# An antibody Fv against an antibiotic biosynthesis monooxygenase domain-containing protein

The Fv covers a patch of helices, strands and loops on its target, an antibiotic biosynthesis monooxygenase domain-containing protein from Alphaproteobacteria. Aromatic and aliphatic side chains lie here among acidic residues and arginines.

Target: MFVAAYWWKVHPGKEEQFRAAWRRGTALIREKYGSLGSRLHYEAETGRFIGIAEWPDRGTWQRAFDARMVYDEPDTRAAFVDAISDWAEEPLLLMEVTDDLLGRQD

Starting design: VH: QVELVQSGAEVKKPGESLKISCKGSGYTFTYFRIGWVRQAPGKGLEWMGEINPHDLDIEYSPSFQGQVTISADKSISTAYLQWSSLKASDTAMYYCARTMLFLHVLAYWGQGTLVTVSS VL: DIALTQPASVSGSPGQSITISCTGTSSGNDKFAYFSWYQQHPGKAPKLMIYENAQRPSGVSNRFSGSKSGNTASLTISGLQAEDEADYYCSSYVYSRKIYVFGGGTKLTVL

This is the structural model for those sequences.
Amino acid sequence: MFVAAYWWKVHPGKEEQFRAAWRRGTALIREKYGSLGSRLHYEAETGRFIGIAEWPDRGTWQRAFDARMVYDEPDTRAAFVDAISDWAEEPLLLMEVTDDLLGRQD
Amino acid sequence: QVELVQSGAEVKKPGESLKISCKGSGYTFTYFRIGWVRQAPGKGLEWMGEINPHDLDIEYSPSFQGQVTISADKSISTAYLQWSSLKASDTAMYYCARTMLFLHVLAYWGQGTLVTVSS
Amino acid sequence: DIALTQPASVSGSPGQSITISCTGTSSGNDKFAYFSWYQQHPGKAPKLMIYENAQRPSGVSNRFSGSKSGNTASLTISGLQAEDEADYYCSSYVYSRKIYVFGGGTKLTVL
Repeated sequence: MFVAAYWWKVHPGKEEQFRAAWRRGTALIREKYGSLGSRLHYEAETGRFIGIAEWPDRGTWQRAFDARMVYDEPDTRAAFVDAISDWAEEPLLLMEVTDDLLGRQD
Repeated sequence: QVELVQSGAEVKKPGESLKISCKGSGYTFTYFRIGWVRQAPGKGLEWMGEINPHDLDIEYSPSFQGQVTISADKSISTAYLQWSSLKASDTAMYYCARTMLFLHVLAYWGQGTLVTVSS
Repeated sequence: DIALTQPASVSGSPGQSITISCTGTSSGNDKFAYFSWYQQHPGKAPKLMIYENAQRPSGVSNRFSGSKSGNTASLTISGLQAEDEADYYCSSYVYSRKIYVFGGGTKLTVL
């Protein structure tokens, strides 16, 4: 299992717009590229939203990353981009899971 | 800071070979595609193709397929554009460019390499 | 065939607003979903002014704005200034063909 992390900063007052577009975009990316899902976090010390996504393997992530994680819902993408004020120039973290003790089902 | 530094201007004759370079710095070279854009004198911008330095996957514009070779050497963070036999019509400014993360947008441009091909 | 069409030239006086259009056409079912605009001064590399139809990169004046309706994008420059005199190119990545397409360019003259 492969894990990728990214960060965004969001314009004041557009946090709900960002989160809604992120949720919808994440579902579309899962359907189109085969991710295993993602969790969105807020890091108060930096003011950043951080998405941590799980993928079956690095190759599956790489194909999505090379395609720039595009999906066929222009209004969702427009709402997402409109809400962000800054974002990571590169993935924050790219990691292989070696041991998983989070107690997940199957 | 993201920088793309291209090789210097070239003056060539028809039939000669040429390889020009684009060195990326200030970012992880293998994470982003590098594209090549041509601008003939007094003309507009034409996208020629791009390469993914991670797996060396190349996409050529149909107009340039078979006309040039795009390559990369990730060990030195460098992309290349190459001709086996130059024509006078290859006289142009050549730019390399890199995208934004997750967006097909050419945000970072090299300074350009002027190639002059004359008899 | 696939193309982005721009007017060859446009002019305006200082302080006015001008709009440059960019229309995508295709012989197939290709979509032009996301447009970018580049400014190029003579002898310089292109500079990204607008991406994703309407977004400005950091450091680009809010006098520059973009919009899209169907396959037509528009770049609007308000409060026109002498330094805005340049060539302007629209571009779109066509996902169905995995290529970037550039418009033919528009020369903006500030009179």

All structures and binding outcomes here are computed, not measured. Numbering is sequential along each chain, and residues without a heavy-chain or light-chain label belong to the target. Each candidate is compared with the reference, the best design up to that point.

## Around Asp66 and Arg68

For heavy-chain Arg33Tyr + light-chain Tyr95Phe, the predicted result is a large gain in binding over the starting design. The old arginine sits near the like-charged Arg68, whereas tyrosine lies against it and hydrogen-bonds to the Asp66 backbone. Arg68 also trades a hydrogen bond with heavy-chain Thr99 for a salt bridge with heavy-chain Glu50 and hydrogen bonds with heavy-chain His104 and light-chain Tyr100. Either ring at light-chain 95 touches Val70, so relieved repulsion is the likelier cause, though neither mutation is tested alone. Both carry forward.

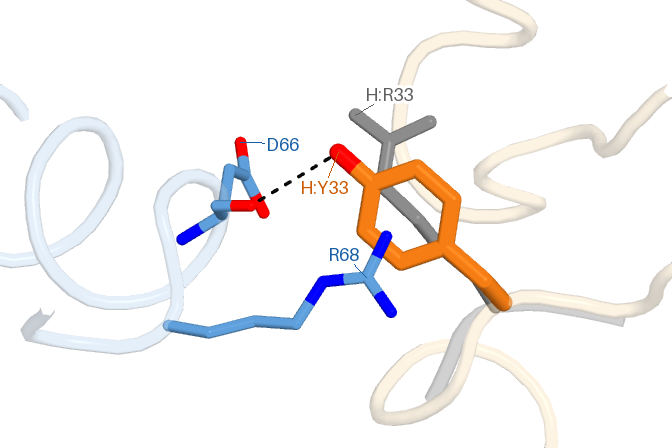
Heavy-chain Arg33Tyr, with the old side chain gray, the new one orange, and target Asp66 and Arg68 blue. Dashes in these pictures mark polar contacts in a single prediction; a bond that most other predictions lack is treated as absent in the text.

Heavy-chain Asp55Tyr + Phe102Tyr is expected to leave the Fv binding far less tightly. In the reference, the aspartate lies near Asp66 and the phenylalanine nestles among Tyr6, Phe65, Arg68 and Met69. A hydroxyl may suit that largely nonpolar site poorly, but the candidate cannot be placed reliably, so its contacts are unknown.

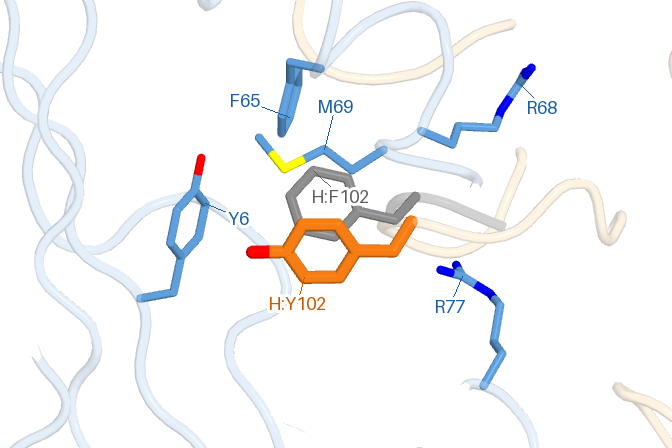
Heavy-chain Phe102Tyr with target Tyr6, Phe65, Arg68, Met69 and Arg77.

## The Phe65 patch

Heavy-chain Leu101Arg + Phe102Val is flagged in the prediction as much looser than the reference. Arginine reaches Tyr6 and the Ala88 backbone but gives up the leucine's contacts with Phe65 and Glu90. Valine keeps Arg68 and Met69 while losing Tyr6 and Phe65. Stripping hydrophobic cover from Phe65 plausibly explains the loss.

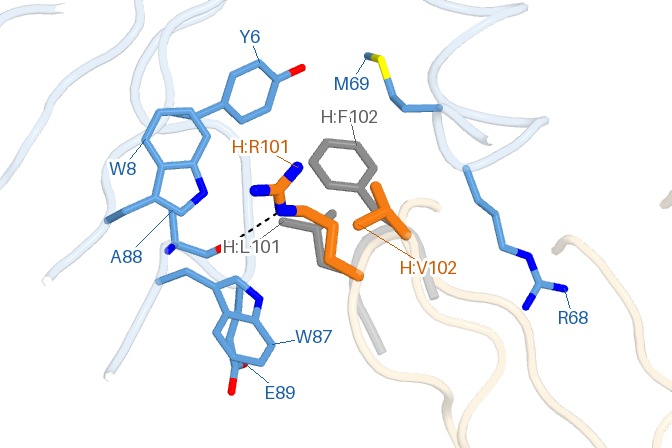
Heavy-chain Leu101Arg + Phe102Val with target residues including Tyr6, Arg68, Met69, Ala88 and Glu89.

After heavy-chain Tyr31His, the computed affinity is lower. Tyrosine rests against Phe65, Glu90, Pro91 and Leu94. Histidine retains Phe65 and Pro91 and hydrogen-bonds to Glu90, but no longer reaches Leu94. The new bond apparently does not repay the packing lost with a smaller, more polar ring.

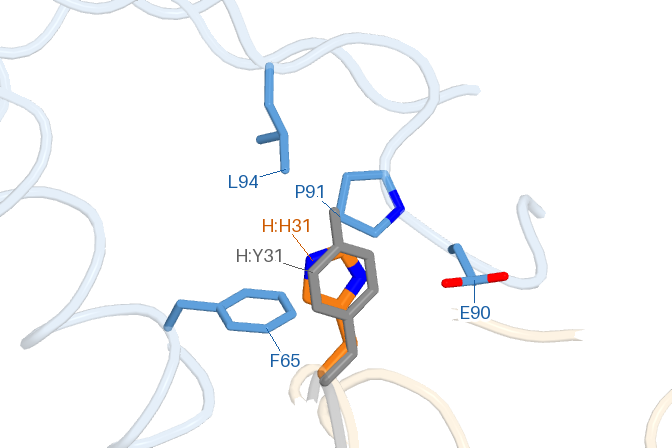
Heavy-chain Tyr31His with target Phe65, Glu90, Pro91 and Leu94.

Heavy-chain Tyr31His + Leu101Asn seems to hurt modelled binding badly. No dependable bound structure emerges. Both original side chains touch Phe65 and Glu90, and replacing leucine with a polar amide may compound the cost of the histidine.

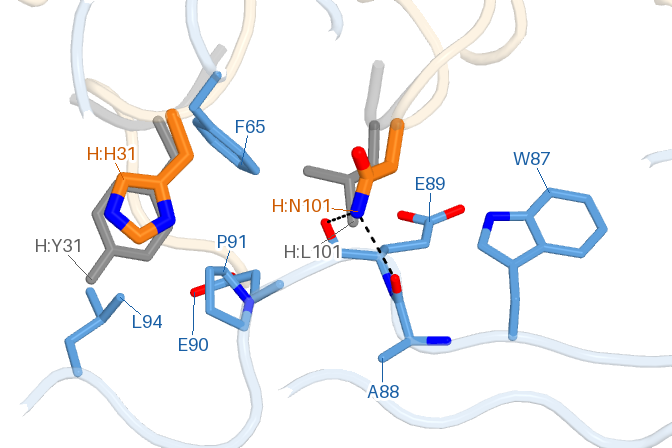
Heavy-chain Tyr31His + Leu101Asn with target Phe65, Trp87 through Pro91, and Leu94.

## The Arg77 helix

In terms of predicted binding, light-chain Tyr34Asp + Glu52Leu is a step backward. The salt bridge to Arg77 moves from the old glutamate to the new aspartate, and leucine meets Val81. Charge pairing survives, but the aromatic ring against Arg77 is gone, which may account for the difference.

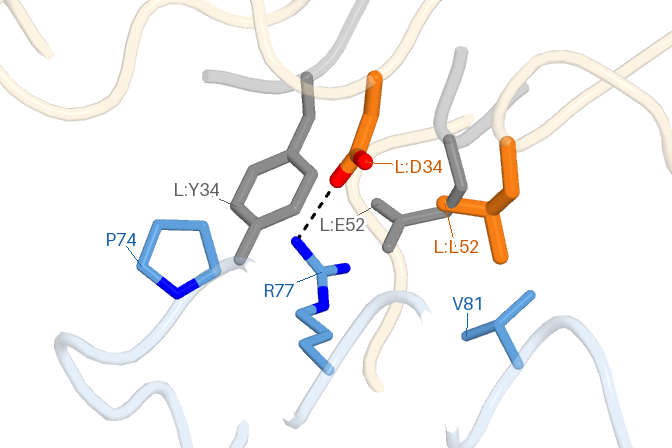
Light-chain Tyr34Asp + Glu52Leu with target Pro74, Arg77 and Val81.

For light-chain Tyr34Phe, the computed result is a gain in binding over the reference. Tyrosine touches only Arg77, while phenylalanine also meets Pro74 and Ala78. Shedding the hydroxyl seems to let the ring settle against the nonpolar part of the helix. Although heavy-chain Tyr31 loses touch with Leu94, this candidate becomes the reference.

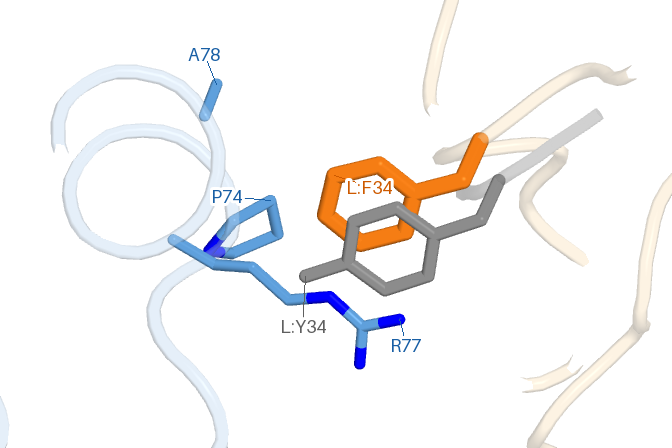
Light-chain Tyr34Phe with target Pro74, Arg77 and Ala78.

Light-chain Phe34Trp + Gln55Asp is predicted to leave the Fv binding much less tightly. The modelled complex is too uncertain to supply contacts. Tryptophan may be too bulky for the phenylalanine's place on the helix, and aspartate would put a charge where glutamine touches the nonpolar Val81.

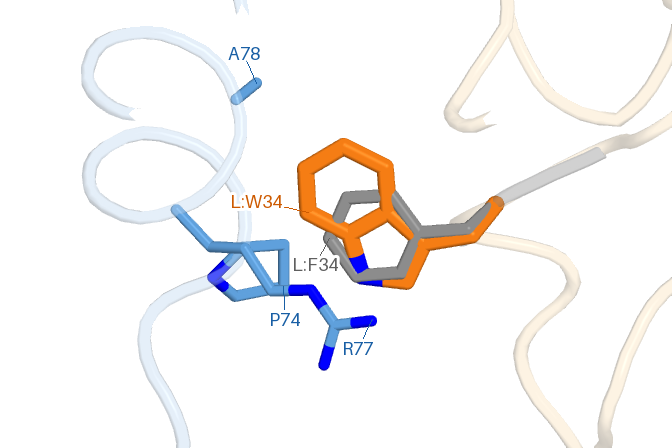
Light-chain Phe34Trp laid onto the earlier design's pose, with target Pro74, Arg77 and Ala78.

## The heavy-chain footprint from Asp66 to Glu90

Heavy-chain Tyr31Phe + Asp55Asn registers in the prediction as tighter than the reference. Phenylalanine keeps Phe65, Glu90 and Pro91 and restores contact with Leu94. Asparagine replaces a negative charge near Asp66 with a hydrogen bond to it. Either change could help, and both enter the reference.

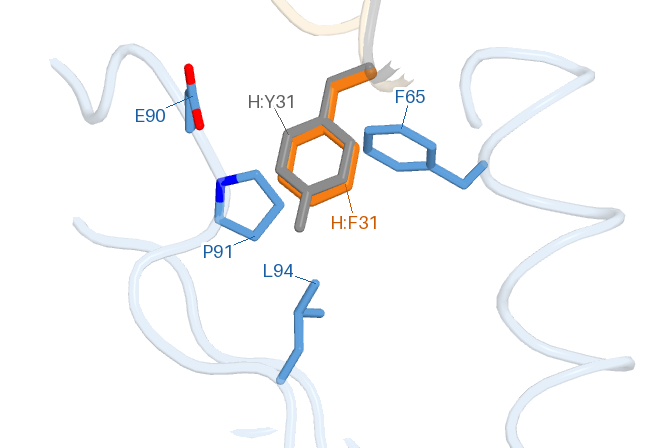
Heavy-chain Tyr31Phe with target Phe65, Glu90, Pro91 and Leu94.

After heavy-chain Arg98Lys, the predicted affinity is about the same. Arginine forms a salt bridge with Glu89, whereas lysine finds no lasting partner on the target, and the hydrogen bond from heavy-chain Tyr108 to Glu89 also goes. These links appear to add little, perhaps because water competes for them. The reference keeps arginine.

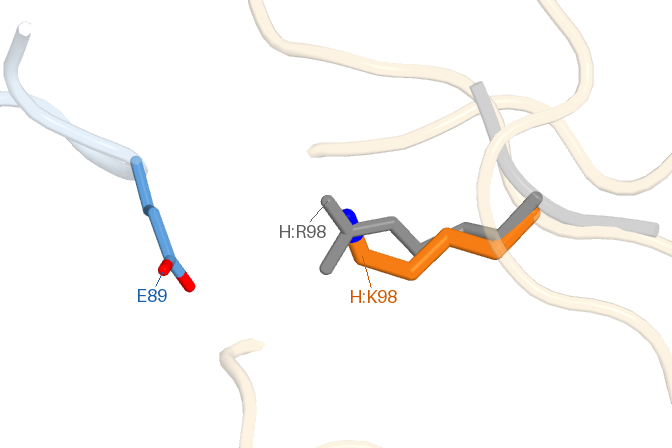
Heavy-chain Arg98Lys with target Glu89.

Heavy-chain Asn55Arg + His104Tyr appears to damage computed binding severely. Arginine turns the hydrogen bond with Asp66 into a salt bridge. Tyrosine stays against Arg68 but hydrogen-bonds to the Ala67 backbone instead, and light-chain Phe34 loses Ala78. The lost bond to Arg68, or the added bulk, may outweigh the new charge pair.

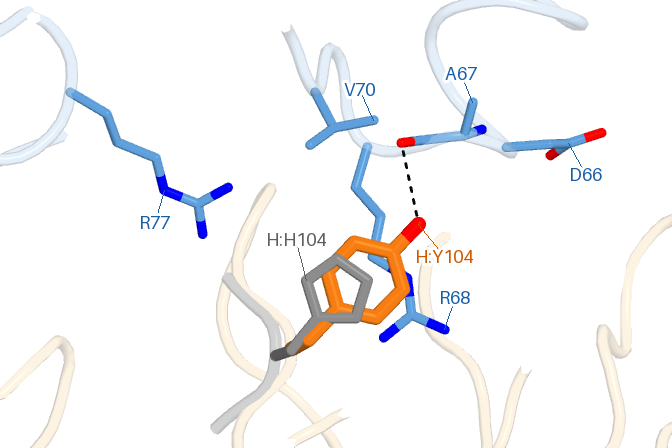
Heavy-chain His104Tyr with target Asp66, Ala67, Arg68, Val70 and Arg77.

For modelled binding, heavy-chain Glu50Gln + Asn55His is a long step backward. Glutamine reduces the salt bridge with Arg68 to a hydrogen bond, while histidine preserves the bond to Asp66. Heavy-chain Leu101 also loses Pro91, and light-chain Phe34 loses Ala78. Removing the countercharge to Arg68 is a plausible cause, though histidine may contribute.

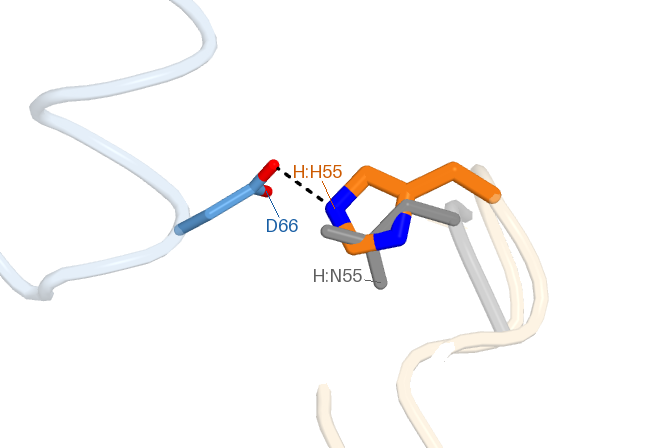
Heavy-chain Asn55His with target Asp66.

For heavy-chain Tyr27Lys, the predicted result is a large loss of binding. Tyrosine only grazes Glu90 and lysine holds no stable contact, so direct contacts do not explain it. Elsewhere, the heavy-chain Thr28 backbone loses its bond to Glu90, heavy-chain Tyr108 its bond to Glu89, and heavy-chain Leu101 its contact with Pro91. The tyrosine may therefore support the shape of CDR-H1.

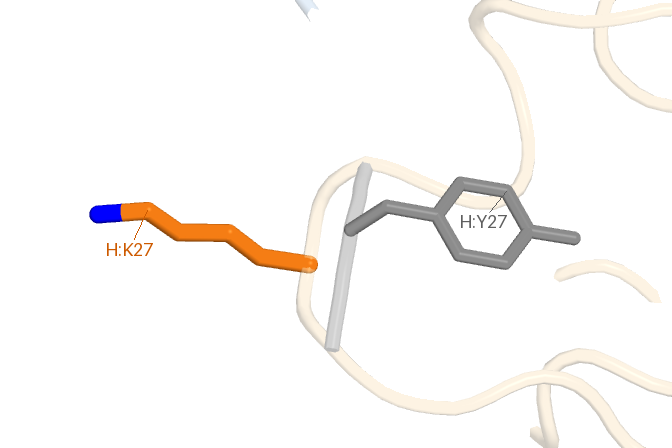
Heavy-chain Tyr27Lys, with the old binder laid onto the new pose.

## The surfaces at Trp87 and Gln62

Heavy-chain Met100Arg + light-chain Phe34Tyr is expected to leave the Fv binding about as tightly. Like methionine, arginine lies against Trp87, but it adds salt bridges to Asp86 and Glu89 and hydrogen bonds to the Trp87 and Ala88 backbone. Tyrosine gives up Pro74 and Ala78, and among other shifts heavy-chain Asn55 loses its bond to Asp66. Since tyrosine fares worse than phenylalanine in the earlier comparison, the arginine may be offsetting a cost. Neither mutation is kept.

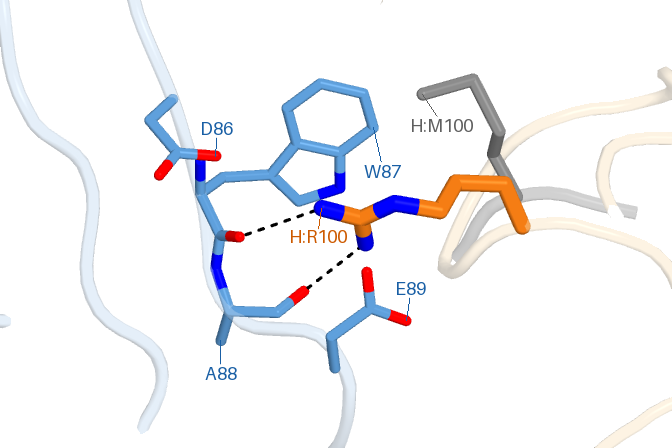
Heavy-chain Met100Arg with target Asp86, Trp87, Ala88 and Glu89.

Heavy-chain His54Ser comes out nearly indistinguishable from the reference in predicted binding. Histidine leans on Gln62, whereas serine hydrogen-bonds to it. One modest interaction seems to substitute for the other, and histidine stays.

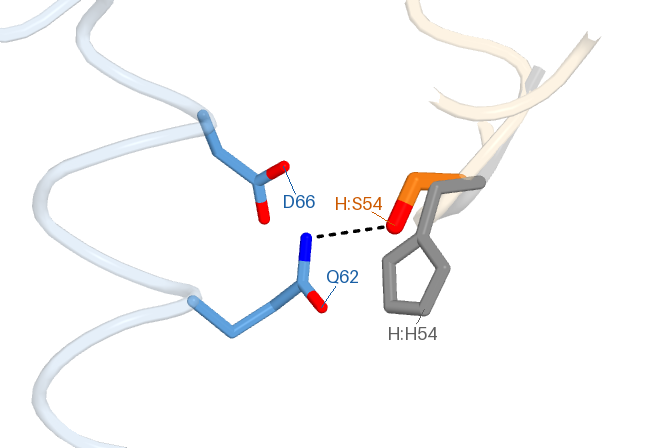
Heavy-chain His54Ser with target Gln62 and Asp66.

After heavy-chain Leu103His, the modelled affinity is far lower. Leucine sits against Trp87, while histidine leaves it and hydrogen-bonds to Arg77. Heavy-chain Tyr33 gains contact with Asp66, but heavy-chain Leu101 loses Pro91 and light-chain Phe34 loses Ala78. A polar bond appears to be a poor exchange for nonpolar contact with the indole ring.

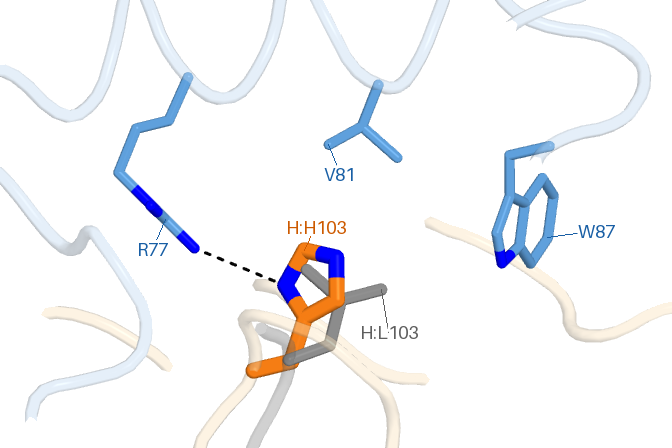
Heavy-chain Leu103His with target Arg77, Val81 and Trp87.

Light-chain Tyr51Asn seems to matter little for computed binding. This framework tyrosine rests on Trp87, whereas asparagine only brushes Trp87 and Val81. Light-chain Glu52 loses Val81, but light-chain Gln55 reaches Trp87 and the heavy-chain Phe102 backbone bonds to Arg77, which may compensate. The reference is unchanged.

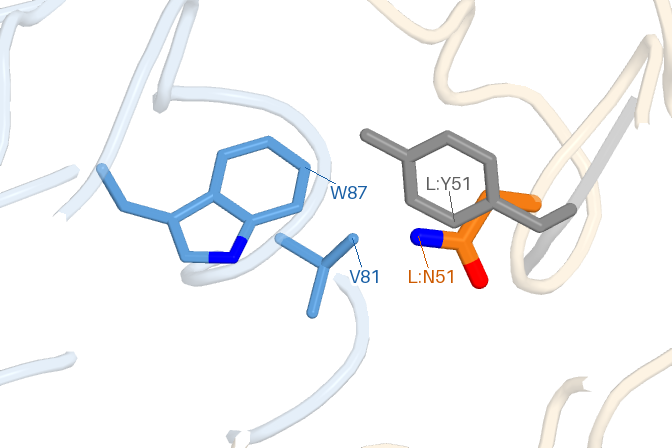
Light-chain Tyr51Asn with target Val81 and Trp87.

## The whole interface

The best design combines heavy-chain Tyr31Phe + Arg33Tyr + Asp55Asn with light-chain Tyr34Phe + Tyr95Phe. It is predicted to bind far better than the start, and its interface is modelled with confidence.

Final design: VH: QVELVQSGAEVKKPGESLKISCKGSGYTFTFFYIGWVRQAPGKGLEWMGEINPHNLDIEYSPSFQGQVTISADKSISTAYLQWSSLKASDTAMYYCARTMLFLHVLAYWGQGTLVTVSS VL: DIALTQPASVSGSPGQSITISCTGTSSGNDKFAFFSWYQQHPGKAPKLMIYENAQRPSGVSNRFSGSKSGNTASLTISGLQAEDEADYYCSSYVFSRKIYVFGGGTKLTVL

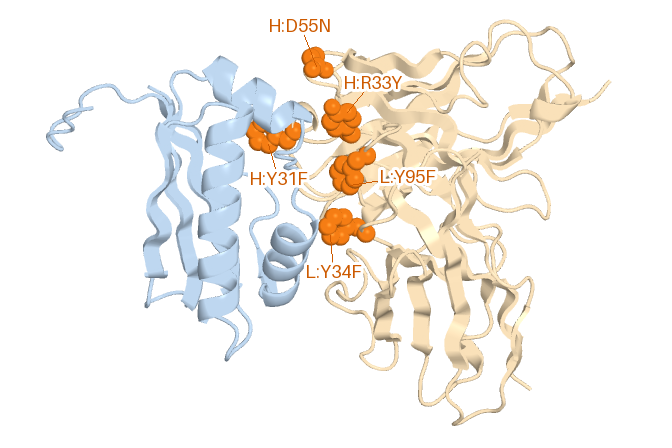
The final complex, with the target pale blue, the binder pale orange, and side chains that differ from the start as orange spheres.

The predictions favor nonpolar cover for the target's hydrophobic patches: heavy-chain Phe31, Leu101 and Phe102 around Phe65, heavy-chain Leu103 on Trp87, and light-chain Phe34 against Pro74, Arg77 and Ala78. Around Arg68 they favor an aromatic ring, a countercharge and a hydrogen-bonding partner, supplied by heavy-chain Tyr33, Glu50 and His104. Beside Asp66 they favor the compact, neutral amide of heavy-chain Asn55. Many of these preferences rest on paired mutations and remain inferences.

The predictions argue against like charges beside Arg68 or Asp66, polar replacements at the hydrophobic patches, and probably extra bulk at heavy-chain 55 or light-chain 34. Heavy-chain Tyr27 is best retained despite its minimal contact. Heavy-chain 54 and 98 and light-chain 51 tolerate the substitutions tried, and an added salt bridge or hydrogen bond is no assurance of tighter predicted binding.